# Nanobody variants against 6-carboxy-5,6,7,8-tetrahydropterin synthase

The target was bacterial 6-carboxy-5,6,7,8-tetrahydropterin synthase.

Target sequence: MIVYKKFTIESARSLPNLPDNHPCKRVHGHSFKIIISLEGSINEKTGFVIDFSDIEKAFNPIKNILDHVYLNDIEGLENPSSENLCIWIWDKLKVKLPELFKIEIKETSSTGCIYKGELR

Starting nanobody, numbered sequentially: EVQLVESGGGVVQPGGSLRLSCAASGFAISDNAMYWYRQAAGIERELIARIYKTGGTYYVDSVKGRFTISRDNSENTMYLQMNSLRAEDTGLYYCAKILVGEDLSAEIIWGQGTLVTVSS

Predicted complex (target, then binder):
Amino acid sequence: MIVYKKFTIESARSLPNLPDNHPCKRVHGHSFKIIISLEGSINEKTGFVIDFSDIEKAFNPIKNILDHVYLNDIEGLENPSSENLCIWIWDKLKVKLPELFKIEIKETSSTGCIYKGELR
Amino acid sequence: EVQLVESGGGVVQPGGSLRLSCAASGFAISDNAMYWYRQAAGIERELIARIYKTGGTYYVDSVKGRFTISRDNSENTMYLQMNSLRAEDTGLYYCAKILVGEDLSAEIIWGQGTLVTVSS
């Protein structure tokens, strides 16, 4: 059974390794929808795979680091593409949530990145 | 009002040392990534070092092993210890931080600069 919770952050960033004429090389604001998915069995007593408030408790410190900041100021996010942001969040969150199955980051309604903890 | 004031620049011989200070007001340096830039004559300002909110550090290759960024949170002051100075280190040194607006715009806040001259 897979369960999930959605979060939103709004952050400034730039993608410094792009060509000078690329719009994303300049600082821009962005809304990121972040979907945290866990995989597990239903607990017979509670009827839950996990309490969604526990997902929130694990993610909130990460959200506080990311929200309303310049992402490039964050150690490890000097080039804060959605792919790198997925990996960065995974590495911090997996320790807290061993059942972590997938992170999805949506930059727009039509574009996003999915990371499942593949070896790098 | 957010302000940065650099000091500690001067004239030194090659191989000498200087310690630059950046006194901050209007914000806590412990809550921010902080930056040192330098500008040689006829060249754009270049990043040389940063200290992350976490206390981690980054240096460009030309200064790595010779320069050390640090901060004193109780004094709200950042430092740049410069050792083994070379003629090519001559220039104006600026401390900086990124300010993120409510609209997720970002701008660089600069100090006035302090002059370092390395001459034989």
């Amino acid at each position: 059974m897979i369960v999930y919770k959605k979060f939103t952050i709004e952050s400034a960033r730039s993608l410094p390794n792009l060509p000078d004429n690329h719009p994303c090389k300049r600082v821009h604001g962005h809304s990121f929808k972040i979907i945290i998915s866990l995989e597990g069995s239903i607990n017979e007593k509670t009827g839950f795979v996990i309490d969604f408030s526990d997902i929130e408790k694990a993610f909130n410190p990460i959200k506080n680091i990311l929200d309303h900041v310049y992402l490039n100021d964050i150690e490890g996010l000097e080039n804060p593409s959605s792919e790198n942001l997925c990996i960065w969040i995974w590495d911090k969150l997996k320790v807290k949530l061993p059942e972590l199955f997938k992170i999805e980051i949506k930059e727009t309604s039509s574009t996003g990145c999915i990371y499942k903890g593949e070896l790098r | 009002e957010v302000q940065l004031v650099e000091s500690g620049g001067g004239v030194v011989q090659p191989g000498g040392s200087l310690r630059l200070s950046c006194a901050a007001s209007g914000f806590a340096i412990s809550d921010n990534a902080m930056y040192w830039y330098r500008q040689a004559a006829g060249i754009e300002r270049e990043l040389i070092a940063r200290i992350y909110k976490t206390g981690g550090t980054y240096y460009v290759d030309s200064v790595k092993g010779r320069f050390t960024i640090s901060r004193d949170n109780s004094e709200n002051t950042m430092y740049l210890q410069m050792n083994s100075l070379r003629a090519e280190d001559t220039g104006l040194y600026y401390c900086a931080k990124i300010l993120v607006g409510e609209d997720l715009s970002a701008e660089i806040i600069w100090g006035q600069g302090t002059l370092v001259t390395v001459s034989s």

All structures and effects on binding were computed predictions, not measurements.

## Contacts along target Y70 to E78

Compared with the starting design, the first parent, the candidate carrying Y52R showed a large loss of predicted affinity. In CDR2, Y52 had rested against target I74, E75 and E78 and hydrogen-bonded to E78. Arginine gave no reliable model of the complex, suggesting that a positive charge could not stand in for the aromatic ring, even beside two glutamates.

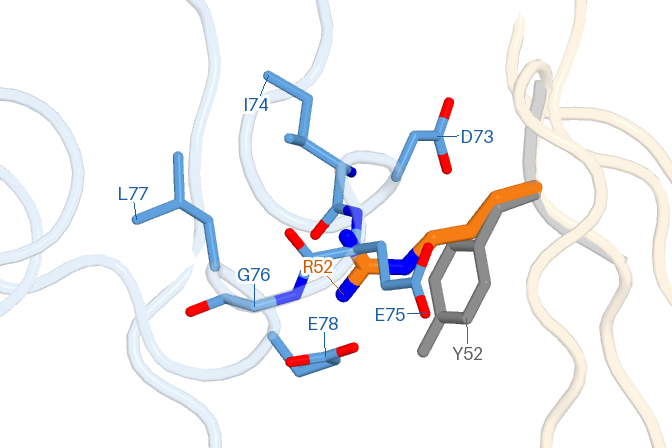
Y52R laid onto the parent's pose beside target D73, I74, E75 and E78, with the old side chain gray, the new one orange and target residues blue. These views use one predicted model apiece and draw its polar contacts as dashes; the text follows the consensus of the predictions, so the two can differ.

With I98T introduced in CDR3, predicted affinity rose. Threonine kept the contact that isoleucine had made with target Y70 and added a hydrogen bond to target D73. That bond apparently outweighed a lost contact between binder A106 and target V27, and this candidate became the parent.

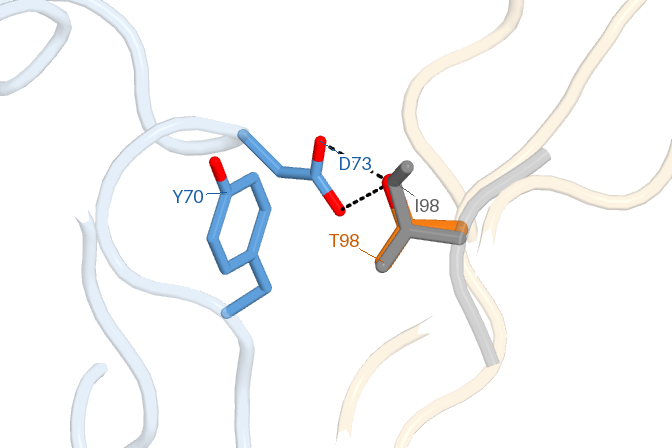
I98T beside target Y70 and D73.

With A33Y, modelled binding came out far weaker than for the parent. The methyl group of A33, in CDR1, had sat against target D73, whereas the tyrosine candidate could not be placed with confidence. There was probably too little room for a ring.

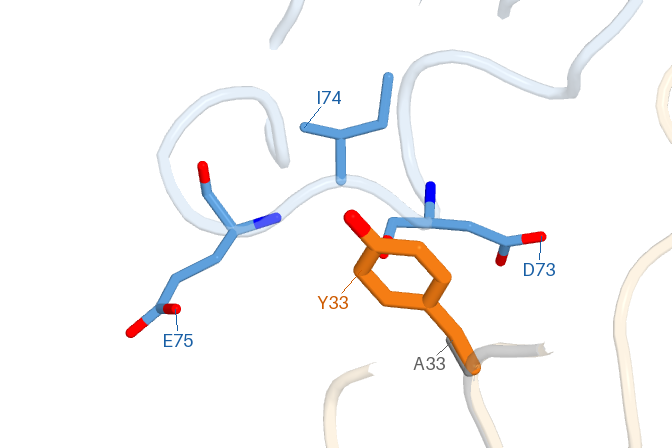
A33Y overlaid on the parent's pose near target D73, I74 and E75.

## CDR3 position 104 and CDR2 position 52

Relative to the parent, the binder carrying L104Y showed a large drop in computed affinity. Leucine had packed against target E10, S11, G29 and H68, and tyrosine kept only E10 and H68. Its long, flat side chain seemed to follow this surface less closely than branched leucine did.

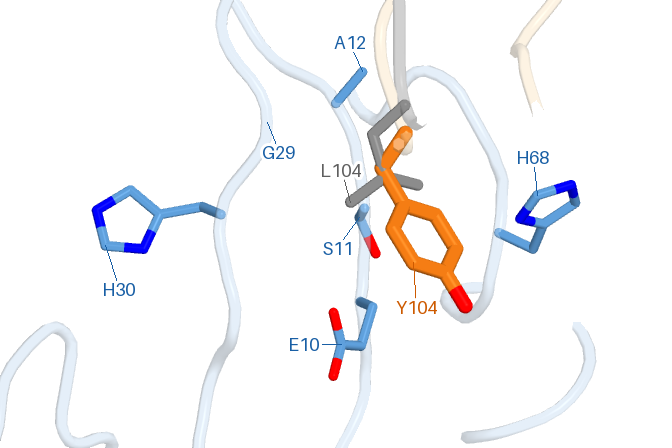
L104Y among target E10, S11, G29 and H68.

When L104F was introduced, predicted affinity fell, though less steeply. Phenylalanine likewise retained target E10 and H68 while losing S11 and G29, which pointed to ring shape as the shared problem. The contacts did not explain the extra cost of tyrosine's hydroxyl.

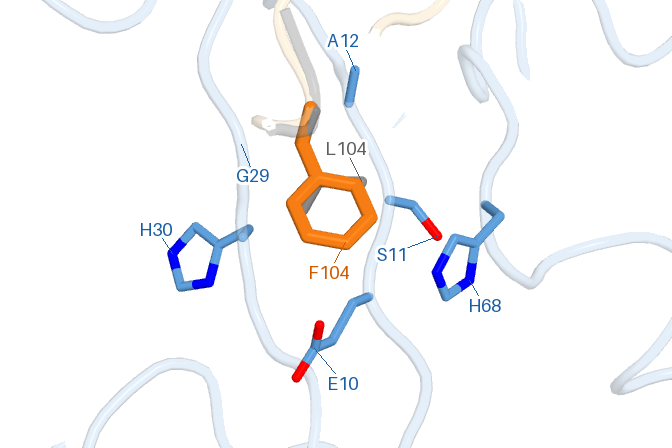
L104F among target E10, S11, G29 and H68.

With Y52Q, binding was predicted to be far weaker than for the parent, in which Y52 lay across target D73, I74, E75 and E78. No dependable bound arrangement emerged. Glutamine can donate hydrogen bonds but lacks a broad ring, so polarity alone appeared insufficient here.

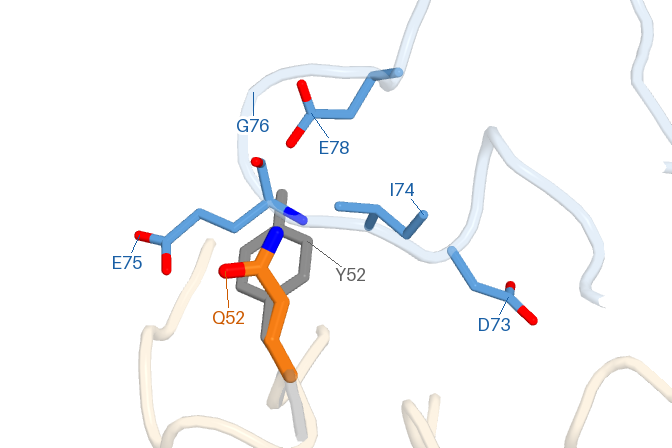
Y52Q superimposed on the parent's pose near target D73, I74, E75 and E78.

## CDR3 beside target Y70

Compared with the parent, the A106R candidate showed a large loss of expected affinity. A106 had contacted target Y70, and arginine left the binder without a reliable position on the target. A long, charged side chain was probably hard to accommodate near target V27 and Y70.

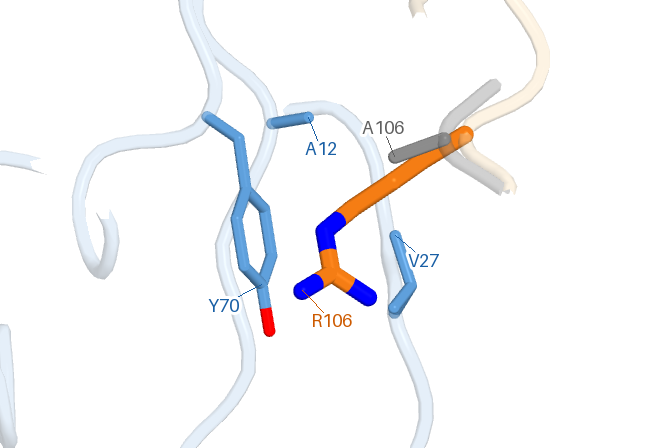
A106R laid onto the parent's pose near target A12, V27 and Y70.

With T98V introduced, computed affinity fell. Valine still touched target Y70, and binder A106 regained target V27, but the hydrogen bond to target D73 disappeared. Because valine and threonine have nearly the same shape, this comparison suggested that threonine's advantage lay in its hydroxyl more than its size. T98 was retained.

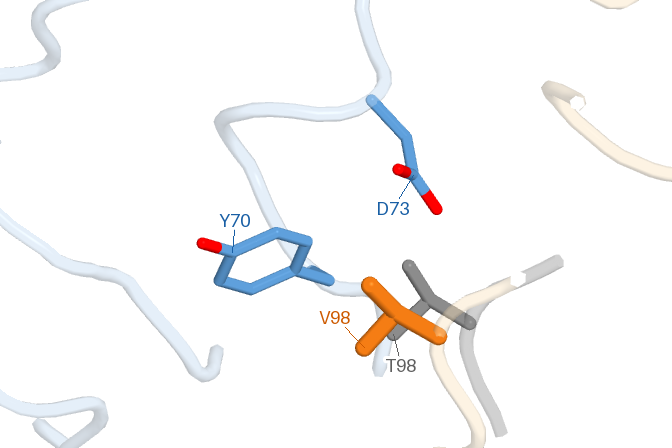
T98V beside target Y70 and D73.

With V100L, modelled binding came out about equal to the parent's. Valine had contacted target V69 and Y70, whereas leucine contacted H68 and V69. Binder A106 also gained target V27, while binder L104 lost target H68. These exchanges seemed to cancel, and the replacement was not kept.

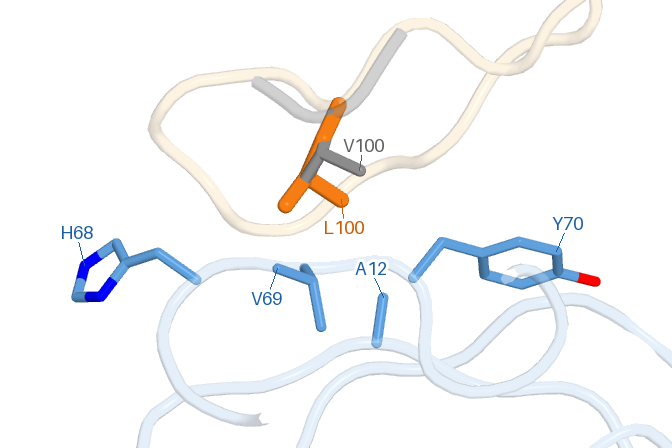
V100L near target H68, V69 and Y70.

Against the parent, the binder carrying A106V showed a gain in predicted affinity. Alanine had reached only target Y70, but valine spanned both V27 and Y70, and binder T98 now packed against target D73 as well. A modest increase in nonpolar bulk plausibly filled space that alanine had left open. The I98T/A106V candidate became the parent.

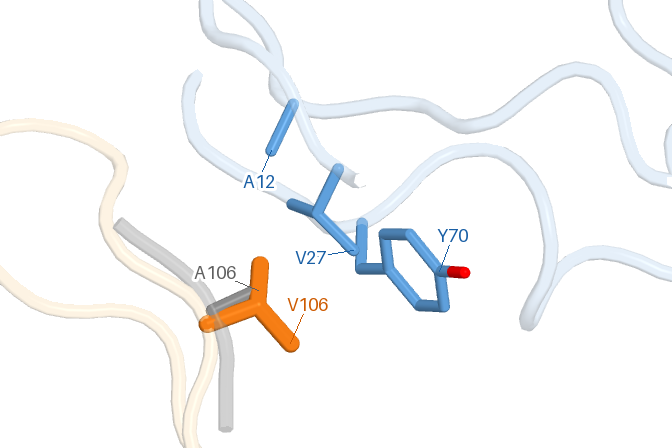
A106V near target A12, V27 and Y70.

After the V100W replacement, expected affinity fell sharply. Valine had fitted against target V69 and Y70, but no trustworthy complex was obtained with tryptophan. Since leucine had been tolerated, the indole ring probably exceeded the available space.

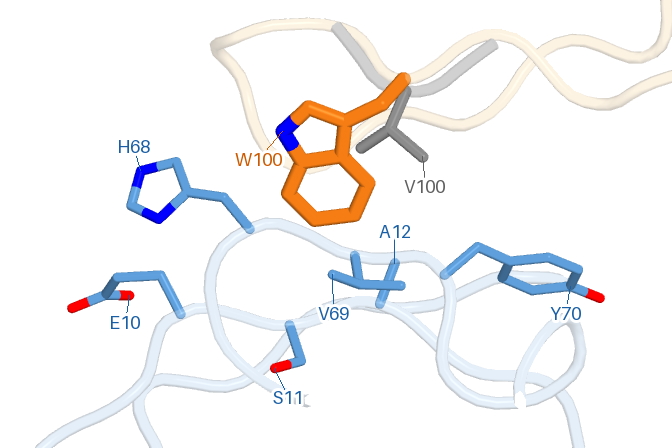
V100W near target A12, H68, V69 and Y70.

## Residues facing target E78 and H68

With Y52N, computed binding was far weaker than for the parent. Tyrosine had covered target D73, I74, E75 and E78, while the asparagine candidate had no well-defined binding mode. The short amide presumably could neither cover that surface nor reproduce the hydrogen bond to E78.

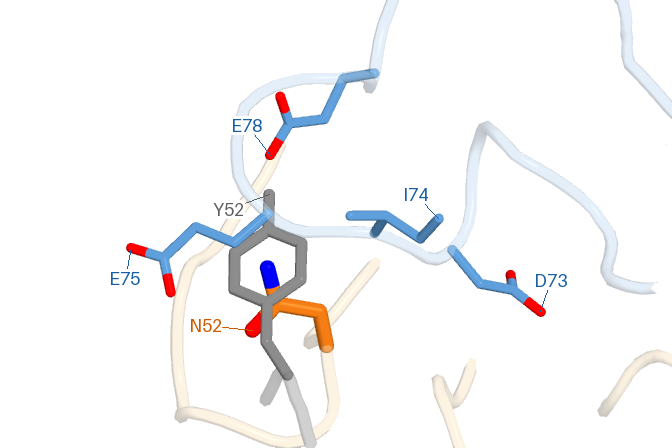
Y52N beside target D73, I74, E75 and E78.

Compared with the parent, the E102T candidate showed essentially no change in predicted affinity. At this CDR3 position, glutamate and threonine both only grazed target H68, so side-chain charge and length seemed to matter little. The parent kept E102.

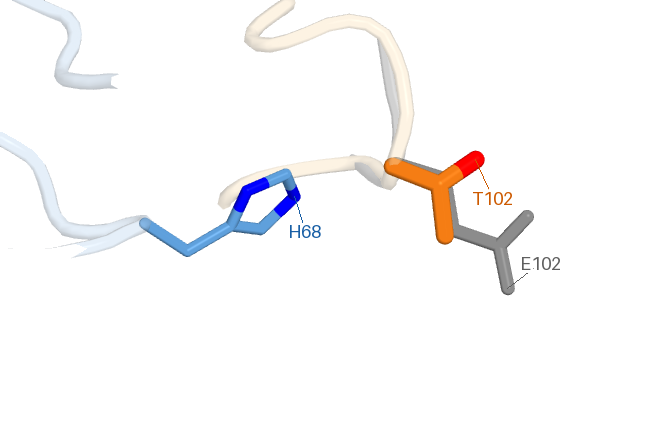
E102T beside target H68.

With Y52D introduced, modelled affinity fell steeply. Aspartate kept the packing against target I74 and hydrogen-bonded to the backbone of target E75, but lost tyrosine's other contacts and brought a negative charge close to the E75 carboxylate. Binder T54 lost its hydrogen bond to target E75, and binder T98 lost target Y70. Binder R50 gained packing and a backbone hydrogen bond at target D73, plus a salt bridge with target E78. These additions apparently could not offset the lost ring and the likely repulsion.

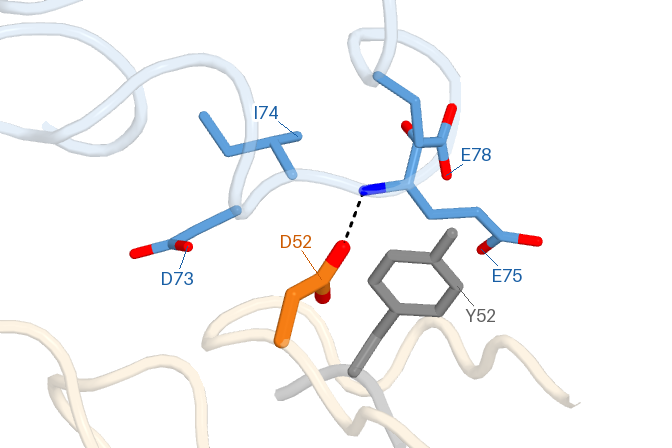
Y52D beside target D73, I74, E75 and E78.

With L104N, predicted binding came out weaker than for the parent. Asparagine formed a hydrogen bond to target H68 but gave up leucine's packing against target E10, S11, G29 and H68. A close nonpolar fit seemed to be worth more here than the new polar contact, and L104 was retained.

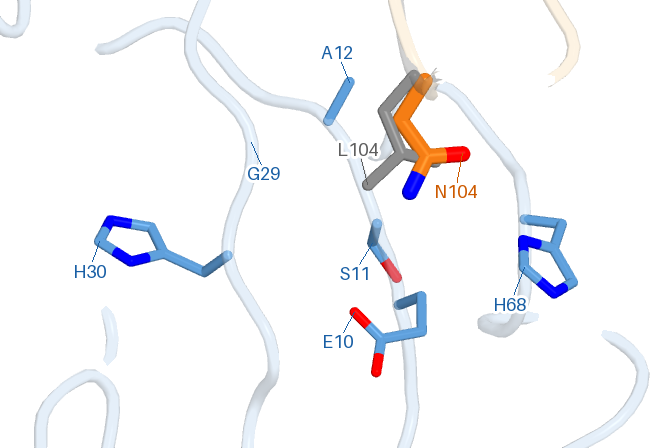
L104N among target E10, S11, G29 and H68.

Relative to the parent, the binder carrying Y58K showed a gain in computed affinity. In CDR2, Y58 had made no consistent contact with the target, and lysine only brushed target E78. Attraction to this acidic loop was a possible cause, although so marginal a contact did not establish it. The replacement was carried forward.

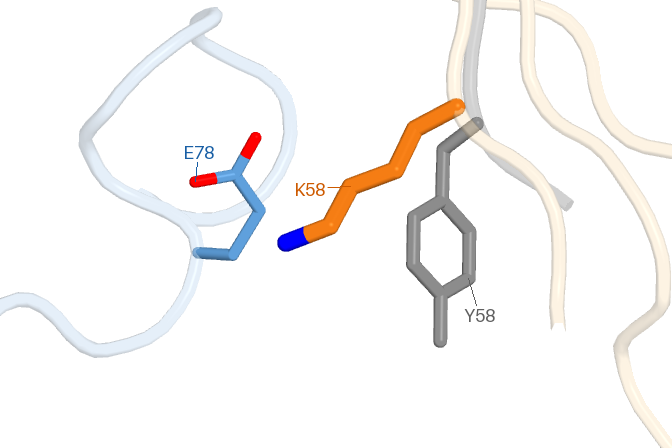
Y58K near target E78.

## The interface as a whole

The best candidate overall was I98T/A106V/Y58K. Its predicted binding was far stronger than that of the starting design, and its interface was modelled with confidence.

Final sequence: EVQLVESGGGVVQPGGSLRLSCAASGFAISDNAMYWYRQAAGIERELIARIYKTGGTKYVDSVKGRFTISRDNSENTMYLQMNSLRAEDTGLYYCAKTLVGEDLSVEIIWGQGTLVTVSS

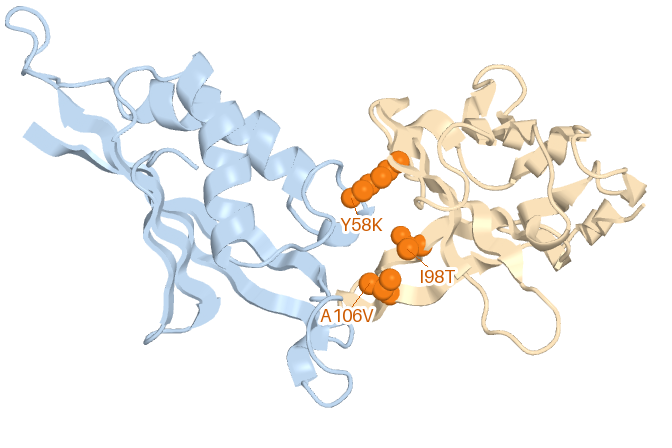
The whole final complex, with the target pale blue, the binder pale orange and side chains that differ from the start as orange spheres.

Along the target's acidic stretch from D73 to E78, the predictions favored tyrosine at binder position 52, which combined broad packing with a hydrogen bond to target E78. Other hydroxyl-bearing binder residues supported it, with Y35 and T98 bonding to target D73 and T54 to target E75, although Y35 and T54 were never varied. Small alanine was preferred to tyrosine at position 33. A positive side chain was favored at peripheral position 58, but not in place of Y52.

Across the rest of CDR3, the predictions favored aliphatic side chains of moderate size: valine or leucine at 100 against target V69, leucine at 104 against target E10, S11, G29 and H68, and valine at 106 against target V27 and Y70. The backbone of binder G101 supplied a hydrogen bond to target H68. The predictions argued against bulky aromatics at binder positions 33, 100 and 104, asparagine at 104, arginine at 106, removal of the hydroxyl at 98, and exchange of Y52 for a charged or amide side chain.